The target is a gamma-glutamylcyclotransferase AIG2-like domain-containing protein from Methylophilus; the sequence shown may be only one domain of it.

Target sequence: MSDLLFVYGTLRKGNHNAMARYLAENAEFITEGWFQGRMFHITYYPGVITSESDSDRVYGEIYRLHDPVTMLNVLDDYEECAQQHIQPAEYKRSYVSINAINGKRYDTVWIYLYQWSVEDKAQIKSGDFMQQRPLN

The starting binder is an 89-residue helical minibinder.

Starting binder sequence: MDEKEFILKKRVLKIIRHSLYDNGIKVSSEAFKLLQKYVDEESEEKYEELTEEEKNNPEKALSKSGLSLEKIKEVLEEIEKELEEEEKN

This is the structural model for those sequences.
């Protein structure tokens, strides 16, 4: 089982919810990176899907989990995507490959991919949830 | 139940779960299933009273159903007490 998790939304550095703190306290930040995907506004949180276009990038952060079995169980509960939760779940925990900003590739990294329809959702074209947009 | 109601129910439950985490309240899977049943029953009574905006806003739907954090804590206490009694049997 991989001990690497890629976070792209409310769990990234700069967020102040309990799960972001849990991650910050129980995992080691490795690097920033991206994967080939598309990001959408869902509600106050984003969702991401994979993309066949190599120009589509989702930016985020790789963490090494100190106790991946326990931590992924907690995260699955938090995201309501474990087997005991009502199906279909909004997210599915999957593996993806991440390209780090330093050029290193991480091939087996956990991510929560969005499972429901994004047809009526606005795409976050930058692929960066933490990007601040000044009103110009 | 239509798809819109299913989505709303799932998002309401997610807000509740996130609130419990943010307040440091640990809940077993069994206890949360019972809480979910309570929340679903309360929300079904109110669903047809929601405006279209409220049906798309789980925080407003939750508030209109009277499911405050304090109420959720009360329901959880009763659930956990009942579960402890079942373990002794």
């Amino acid at each position: 089982m991989s001990d690497l998790l890629f976070v792209y939304g409310t769990l990234r550095k700069g967020n102040h919810n309990a799960m972001a703190r849990y991650l910050a306290e129980n995992a080691e930040f490795i690097t920033e990176g991206w994967f080939q995907g598309r990001m959408f506004h869902i509600t106050y949180y984003p969702g991401v899907i994979t993309s066949e276009s190599d120009s589509d990038r989702v930016y985020g952060e790789i963490y090494r989990l100190h106790d991946p079995v326990t931590m992924l169980n907690v995260l699955d509960d938090y995201e309501e995507c474990a087997q005991q939760h009502i199906q279909p779940a909004e997210y599915k925990r999957s593996y993806v490959s991440i390209n780090a900003i330093n050029g290193k590739r991480y091939d087996t990294v956990w991510i929560y991919l969005y499972q429901w329809s994004v047809e009526d959702k606005a795409q976050i074209k930058s692929g960066d949830f933490m990007q601040q947009r000044p009103l110009n | 139940m239509d798809e819109k109601e299913f989505i709303l129910k799932k998002r309401v439950l997610k807000i509740i779960r996130h609130s419990l985490y943010d307040n440091g309240i640990k809940v077993s899977s069994e206890a949360f299933k019972l809480l979910q049943k309570y929340v679903d029953e309360e929300s079904e009574e109110k669903y047809e009273e929601l405006t279209e905006e409220e049906k798309n806003n789980p925080e407003k739907a939750l508030s209109k159903s009277g499911l405050s954090l304090e109420k959720i804590k009360e329901v959880l206490e009763e659930i956990e007490k009942e579960l402890e009694e079942e373990e002794k049997n």

Every structure and every binding effect described here is inferred by computation; none has been observed in an experiment.

The target site mixes three kinds of surface. An acidic stretch holds Asp77, Glu79 and Glu80, with Glu90 further along. Tyr44, Tyr45, Tyr78, Tyr114 and Trp116 supply aromatic rings, and Ile86 and Pro88 form a small greasy patch. His41, Thr43 and Met19 lie among them.

The binder meets this site mainly with its first helix. Near the start of that helix, Phe6 rests on Ile86 and Pro88, and Ile7 on Trp116. In the middle, Lys10, Arg11, Lys14 and Arg17 pair with target acids. Toward the end, His18 and Tyr21 reach Tyr78, and Asp22 hydrogen-bonds to the backbone of Ala18. Each candidate below changes one or two binder residues and is compared with the reference, the best design so far. The first reference is the starting binder.

## Candidate 1: F6I

Phe6 sits near the start of helix 1, where its ring lies against the target's Ile86 and Pro88. The mutation keeps the residue hydrophobic but makes it smaller and removes the ring.

Predicted binding is greatly reduced, so the reference stays as it is. The model does not settle on a reliable placement for Ile6. A likely reason is that isoleucine is too small to cover the patch that phenylalanine fills.

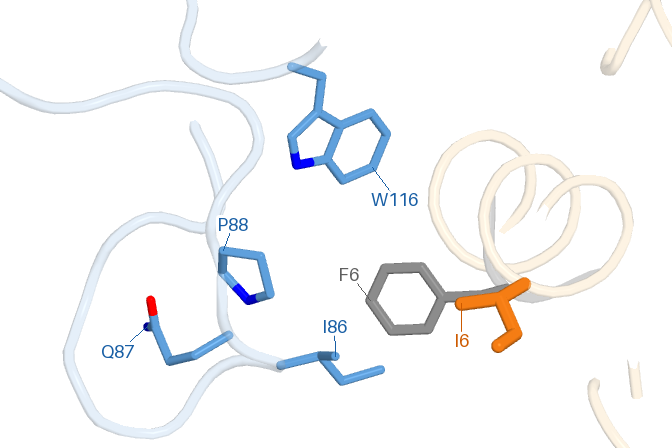
F6I beside the target's Ile86, Gln87, Pro88 and Trp116, with the old side chain in gray, the new one in orange and target residues in blue. Dashes in these pictures mark polar contacts in a single prediction; some don't hold up in repeat predictions, and the text doesn't count them.

## Candidate 2: Y21R

Tyr21 lies toward the far end of helix 1. It packs against Met19 and Tyr78 of the target and hydrogen-bonds to Asp77. Arginine brings a positive charge close to that acid but gives up the aromatic ring.

The candidate falls far behind in the prediction, and Tyr21 is kept. Arg21 has no dependable modelled position. The charge apparently does not make up for the lost ring, which serves both the greasy and the polar neighbors.

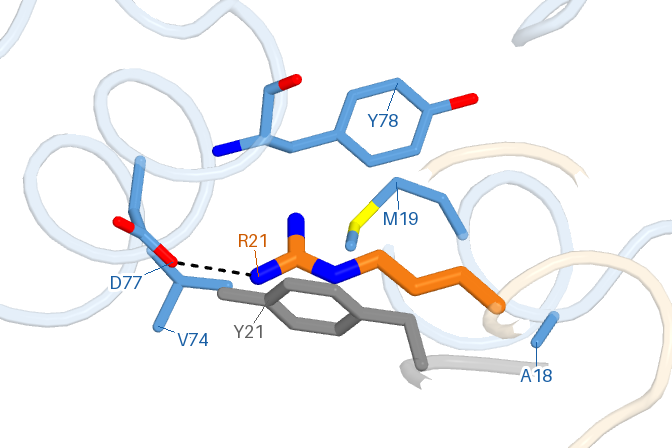
Y21R near the target's Ala18, Met19, Val74, Asp77 and Tyr78.

## Candidate 3: H18V

His18, also on helix 1, packs on Tyr78, hydrogen-bonds to that residue's backbone and forms another hydrogen bond with Tyr44. Valine can pack, but its side chain cannot hydrogen-bond.

Predicted binding is essentially unchanged, and the reference keeps His18. Val18 still packs on Tyr78, while both hydrogen bonds disappear, as does the salt bridge between the binder's Lys14 and Glu90. The retained packing may carry most of this position's modelled value.

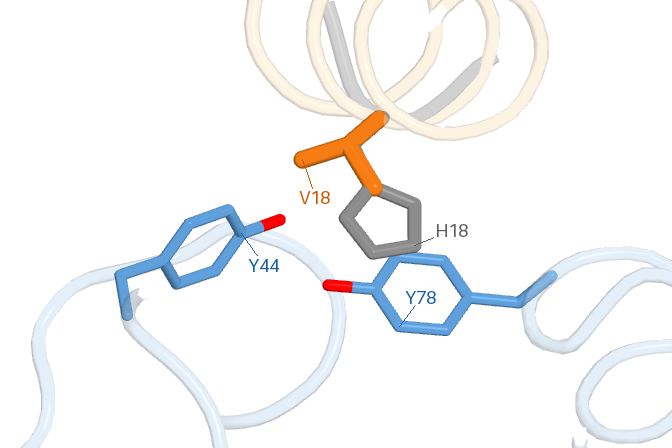
H18V with the target's Tyr44 and Tyr78.

## Candidate 4: R17Y

Arg17 faces the acidic stretch from the middle of helix 1. It forms salt bridges with Asp77 and Glu80, hydrogen-bonds to the backbone of Asp77 and to His85, and packs along Tyr78. Tyrosine offers a ring and a hydroxyl group, but no positive charge.

This mutation is predicted to destabilize the complex severely, and it is not carried forward. No trustworthy placement emerges for Tyr17. The loss of a positive charge between two acids is the simplest explanation.

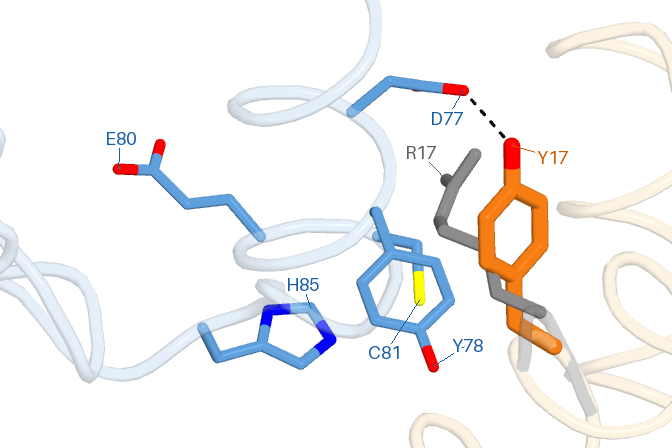
R17Y against the target's Asp77, Tyr78, Glu80, Cys81 and His85.

## Candidate 5: E44M

Glu44 is on helix 3, away from the main contact surface, and has no lasting contact with the target. Methionine replaces its negative charge with a flexible, hydrophobic side chain.

The modelled interface improves, and E44M joins the reference. Met44 does not touch the target either. Elsewhere, Lys14 now packs on Glu79, and Ile15 and Pro58 pack on Tyr44, while Arg11 loses its packing on Thr43. The benefit looks indirect, and the contacts do not show how the mutation produces it.

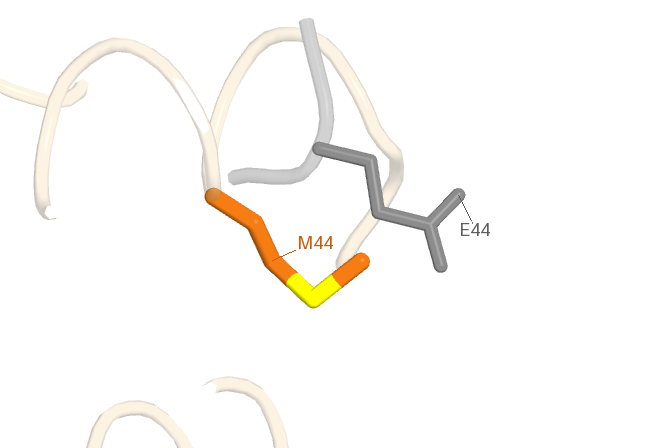
E44M, with the old binder laid onto the new pose; no target residue is close enough to be drawn.

## Candidate 6: E52Q

Glu52, on helix 4, only grazes the target's His41. Glutamine has nearly the same size and shape but no charge.

Predicted binding is about the same, so the reference keeps Glu52. Gln52 makes a similarly fleeting contact, now with Thr43, and the binder's Arg11 regains its packing on that threonine. With so little contact on either side of the change, a small effect is unsurprising.

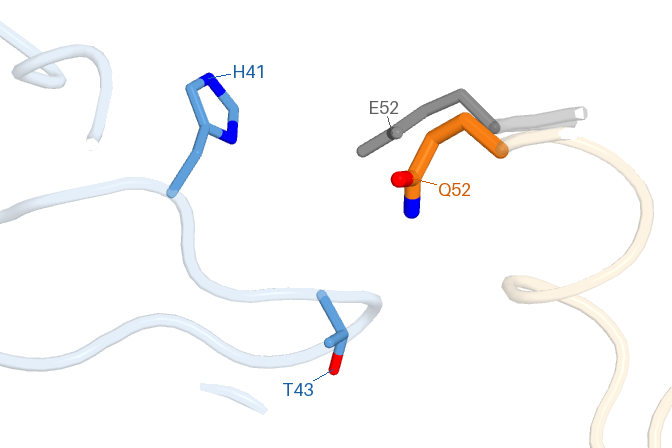
E52Q near the target's His41 and Thr43.

## Candidate 7: I7M

Ile7, one residue after Phe6 on helix 1, packs on Trp116. Methionine is also hydrophobic, but it is longer and unbranched.

The prediction barely separates this candidate from the reference, which keeps Ile7. Met7 still packs on Trp116, and the binder's Lys10 gains packing on Ala89. A flexible hydrophobic side chain seems able to do the same job here.

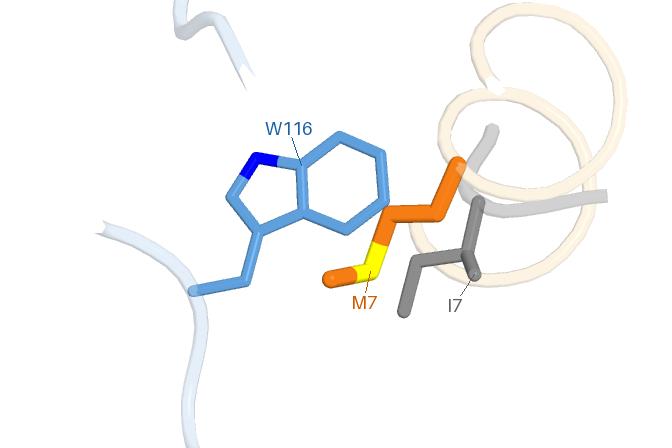
I7M against the target's Trp116.

## Candidate 8: R17E

This mutation returns to Arg17, whose salt bridges with Asp77 and Glu80 are still in place. Glutamate reverses the side chain's charge.

The candidate is expected to be a weaker binder, and Arg17 stays. Glu17 continues to pack on Asp77, Tyr78 and Glu80, but it now brings a negative charge close to Glu80. Tyr21 also loses its hydrogen bond to Asp77, despite some new packing by neighboring binder residues. Repulsion between like charges probably accounts for much of the loss.

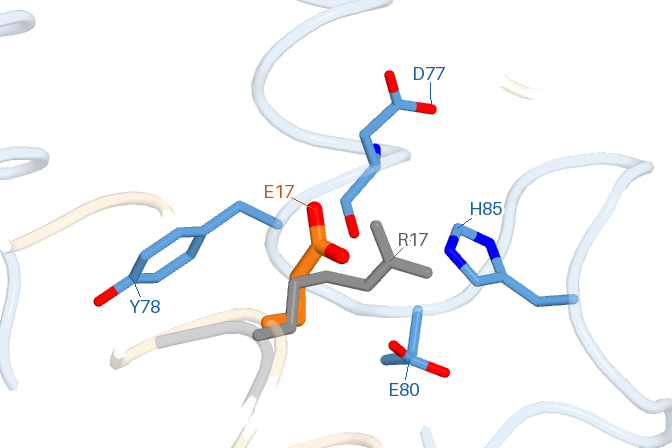
R17E facing the target's Asp77, Tyr78, Glu80 and His85.

## Candidate 9: I7W

Ile7 again starts out packed on Trp116. Tryptophan is much larger and would set one aromatic ring system beside another.

Despite that apparent match, the candidate comes out far behind in the prediction, and Ile7 remains. Trp7 does pack on Trp116, so the listed contact does not explain the drop. Its bulk may be hard to accommodate, but that is only a guess.

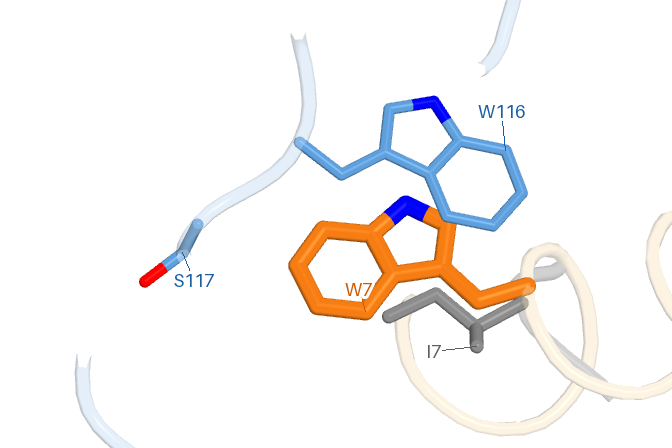
I7W near the target's Trp116 and Ser117.

## Candidate 10: K10T + R11E

Two neighbors on helix 1 change together. Lys10 forms a salt bridge with Glu80, hydrogen-bonds to the backbone of Ile86 and packs on Ile86 and Trp116. Arg11 pairs with Glu90 and hydrogen-bonds to Tyr114, though it also lies near the positively charged Lys121. Threonine is short and neutral; glutamate is negative.

Predicted binding drops sharply, and neither mutation is kept. Both new side chains lack a reliable modelled position. Together the changes remove two positive charges facing target acids, a plausible cause, but the pair cannot show how much each one matters.

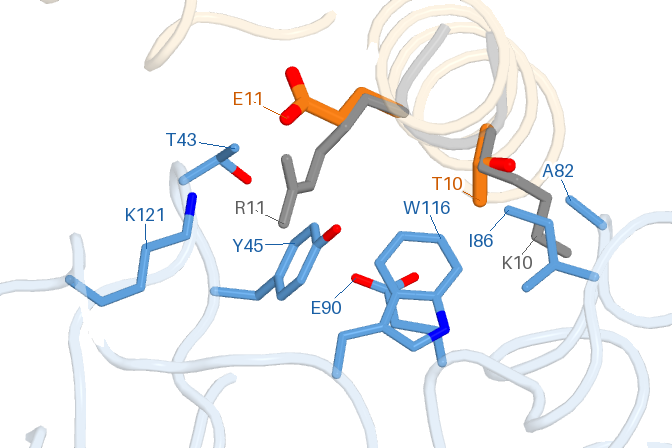
K10T + R11E near the target's Thr43, Tyr45, Ala82, Ile86, Glu90, Trp116 and Lys121.

## Candidate 11: R11Q + R17F

Arg11 again begins with its Glu90 salt bridge and Tyr114 hydrogen bond, and Arg17 with its salt bridges to Asp77 and Glu80. Glutamine keeps some polarity at position 11, whereas phenylalanine at position 17 is entirely hydrophobic.

The complex is predicted to be strongly destabilized, leaving the reference as it was. Neither replacement has a dependable placement. Losing both positive charges beside an acidic surface fits the result, though the two effects cannot be separated.

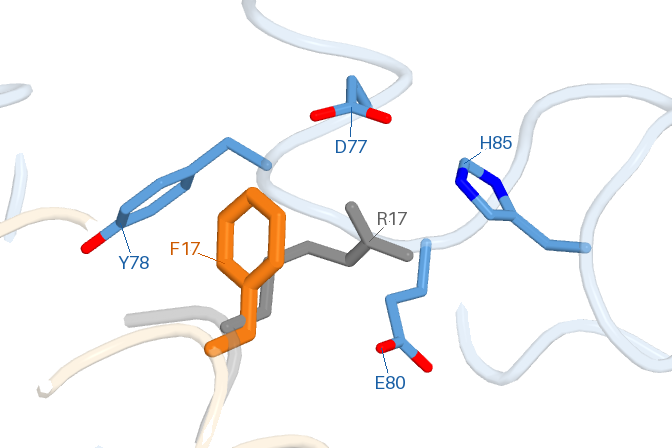
R17F from this pair, laid onto the earlier design's pose, near the target's Asp77, Tyr78, Glu80 and His85.

## Candidate 12: I15R

Ile15, on helix 1, packs on Tyr44. Arginine is longer and charged, and it can hydrogen-bond as well as pack.

This candidate comes out ahead in the prediction, and I15R is carried forward alongside E44M. Arg15 keeps the packing on Tyr44 and adds a hydrogen bond to it. On helix 4, Glu52 now packs on Thr43 and Lys55 on Tyr44, while His18 gives up its hydrogen bond to Tyr44 and Pro58 its packing there. A side chain that can both pack and hydrogen-bond seems well suited to a tyrosine.

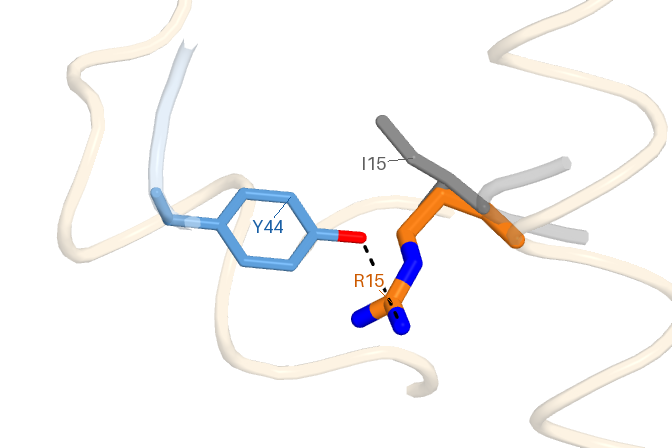
I15R beside the target's Tyr44.

## Candidate 13: E45K + E52Q

Glu45, on helix 3, has no steady contact with the target. Glu52, on helix 4, is more engaged than before: in the current reference it hydrogen-bonds to His41 and packs on Thr43. The pair replaces one negative charge with a positive one and neutralizes the other.

Predicted binding is much reduced, so both glutamates stay. Lys45 gains no lasting contact, Gln52 loses those of Glu52, and Lys55 no longer packs on Tyr44. Those losses may contribute. E52Q alone made little difference in an earlier reference, but the background has since changed, so the blame cannot be assigned.

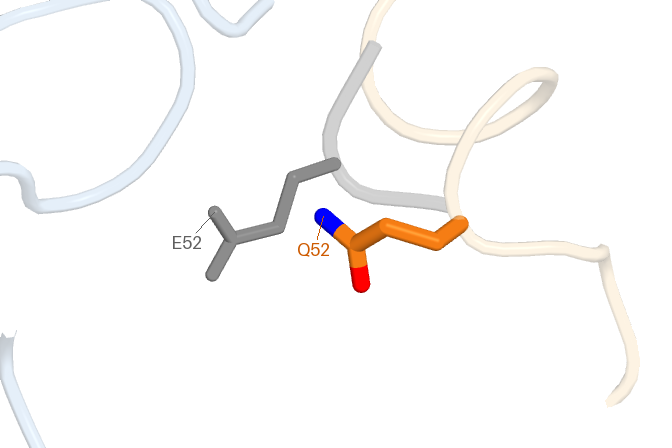
E52Q from this pair, with the old binder laid onto the new pose; no target residue is close enough to be drawn.

## Candidate 14: K10L + Y21W

In this reference, Lys10 hydrogen-bonds to the backbones of Glu80 and Ile86 and packs on Ile86 and Trp116. Tyr21 packs on Met19, Val74, Asp77 and Tyr78 and hydrogen-bonds to Asp77. Leucine removes a charge; tryptophan keeps an aromatic side chain but makes it larger.

The modelled interface deteriorates badly, and the reference does not change. Leu10 keeps only the Trp116 packing. Trp21 still packs on Met19 and Tyr78 but loses the hydrogen bond to Asp77, and Phe6 loses its contact with Pro88. Fewer polar links may explain part of the decline, with the two mutations' shares unknown.

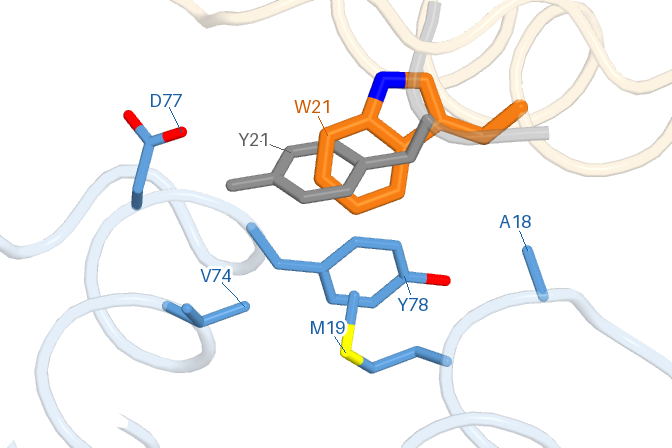
Y21W from this pair near the target's Ala18, Met19, Val74, Asp77 and Tyr78.

## Candidate 15: K9I

Lys9 is on helix 1 between contacting residues, yet it has no steady target contact of its own. Isoleucine exchanges its positive charge for a branched hydrophobic side chain.

The candidate is expected to be a much weaker binder, and Lys9 stays. Ile9 has no reliable modelled position, and the contacts offer no direct explanation. Losing a positive charge in the general vicinity of an acidic site could matter, but this remains tentative.

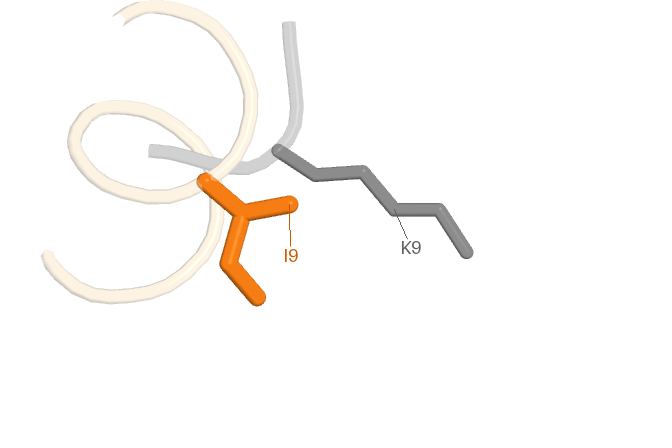
K9I on helix 1; no target residue is close enough to be drawn.

## Candidate 16: L13M + R17K

Leu13 makes only passing contact with Glu80 and Ile86 from helix 1. Arg17 holds its salt bridges to Asp77 and Glu80, with hydrogen bonds to His85 and the backbone of Asp77. Methionine stays hydrophobic at position 13, and lysine stays positive at position 17.

Predicted binding is improved, and both mutations enter the reference. Lys17 retains both salt bridges and the hydrogen bond to the Asp77 backbone, but loses contact with Tyr78 and His85. Met13 has no steady contact, while Phe32 on helix 2 begins to pack on Glu80. Keeping the positive charge makes the change at 17 tolerable in principle, but the contacts do not explain the gain, nor does the pair reveal which mutation supplies it.

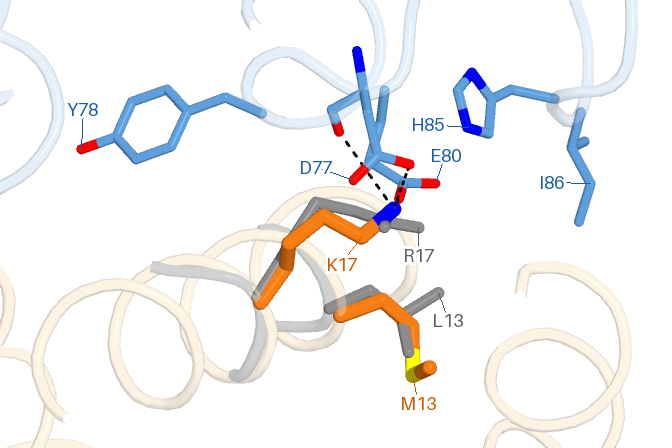
L13M + R17K near the target's Asp77, Tyr78, Glu80, His85 and Ile86.

## Candidate 17: F6I + R15I

Phe6 still packs on Ile86 and Pro88, and Arg15 both packs on and hydrogen-bonds to Tyr44. This pair shrinks the first side chain and restores the original isoleucine at the second position.

The candidate falls far behind in the prediction, so Phe6 and Arg15 are retained. Ile6 has no lasting contact, and Ile15 packs on Tyr44 without the hydrogen bond. His18 recovers a hydrogen bond to Tyr44, but Glu52 loses its own to His41. Loss of the large ring at position 6 is a likely contributor, in line with F6I alone, although the pair does not divide the effect.

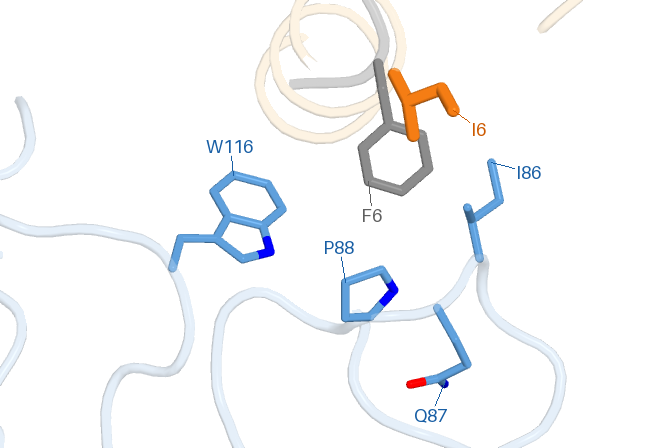
F6I from this pair near the target's Ile86, Gln87, Pro88 and Trp116.

## Candidate 18: K17R

Lys17 makes salt bridges to Asp77 and Glu80 and hydrogen-bonds to the backbone of Asp77. This mutation restores arginine at position 17 while leaving Met13 in place.

The complex is predicted to be strongly destabilized, and Lys17 stays. Arg17 keeps the salt bridges and regains packing on Tyr78, so its own contacts do not account for the drop. Elsewhere, Arg11 loses its hydrogen bond to Tyr45, Arg15 loses the one to Tyr44, and Phe32 no longer packs on Glu80. The larger arginine may fit less well in this background, which favors lysine when Met13 is present.

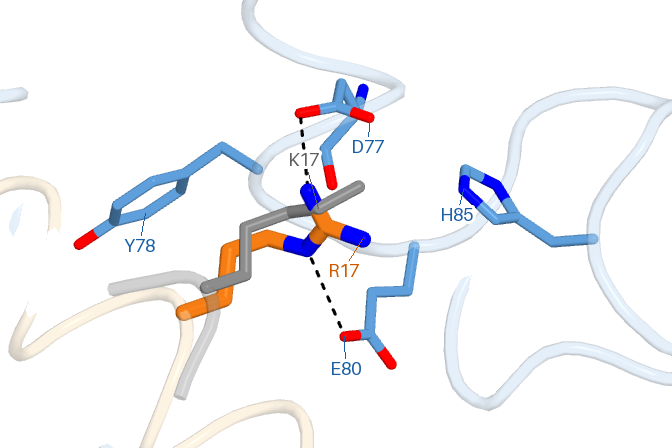
K17R facing the target's Asp77, Tyr78, Glu80 and His85.

## The final design

The best design overall is the reference that emerged from candidate 16. It carries L13M, I15R, R17K and E44M, and its predicted binding is far better than that of the starting binder.

Final binder sequence: MDEKEFILKKRVMKRIKHSLYDNGIKVSSEAFKLLQKYVDEESMEKYEELTEEEKNNPEKALSKSGLSLEKIKEVLEEIEKELEEEEKN

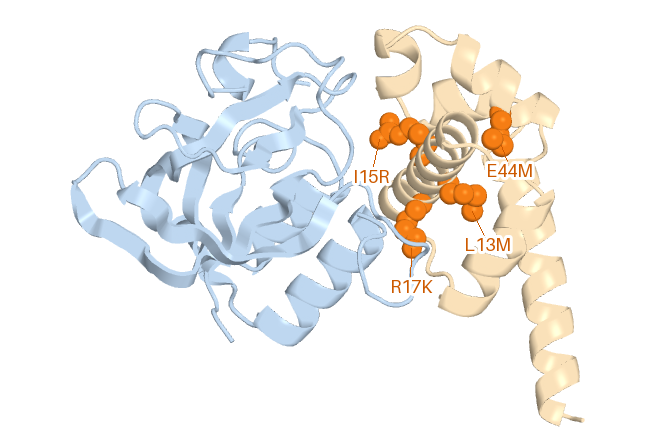
The whole final complex, with the target in pale blue, the binder in pale orange and the side chains that differ from the start as orange spheres.

## What this target wants from a binder

The predictions favor a helix that matches the site's mixed character. At position 6, they favor a large aromatic side chain over Ile86 and Pro88; isoleucine does poorly alone and in a pair. Position 7 wants a medium-sized hydrophobic residue against Trp116: isoleucine and methionine look equivalent, while tryptophan looks much worse.

Position 17 needs a positive charge facing Asp77 and Glu80. Tyrosine and glutamate both lose ground there, and phenylalanine fails as part of a pair. Lysine is preferred over arginine once Met13 is present. Positive residues at 10 and 11 also appear valuable, but their replacements were tested only in pairs. Lysine at 9 is worth keeping too, even without a visible contact to justify it.

Position 15 favors arginine, which packs on and hydrogen-bonds to Tyr44. Tyrosine suits position 21, where it joins packing to a hydrogen bond with Asp77; arginine is a poor substitute, and tryptophan is doubtful because it was tried only alongside K10L. Position 18 is more forgiving, since valine performs about as well as histidine.

Away from the main helix, methionine at 44 helps without touching the target. Glu52 tolerated neutralization in one background, while its role in the later one is unresolved. Overall, the predictions advise against placing negative charge opposite the target's acids, trimming the ring at position 6, or assuming that a larger side chain or a longer list of contacts means a stronger binder.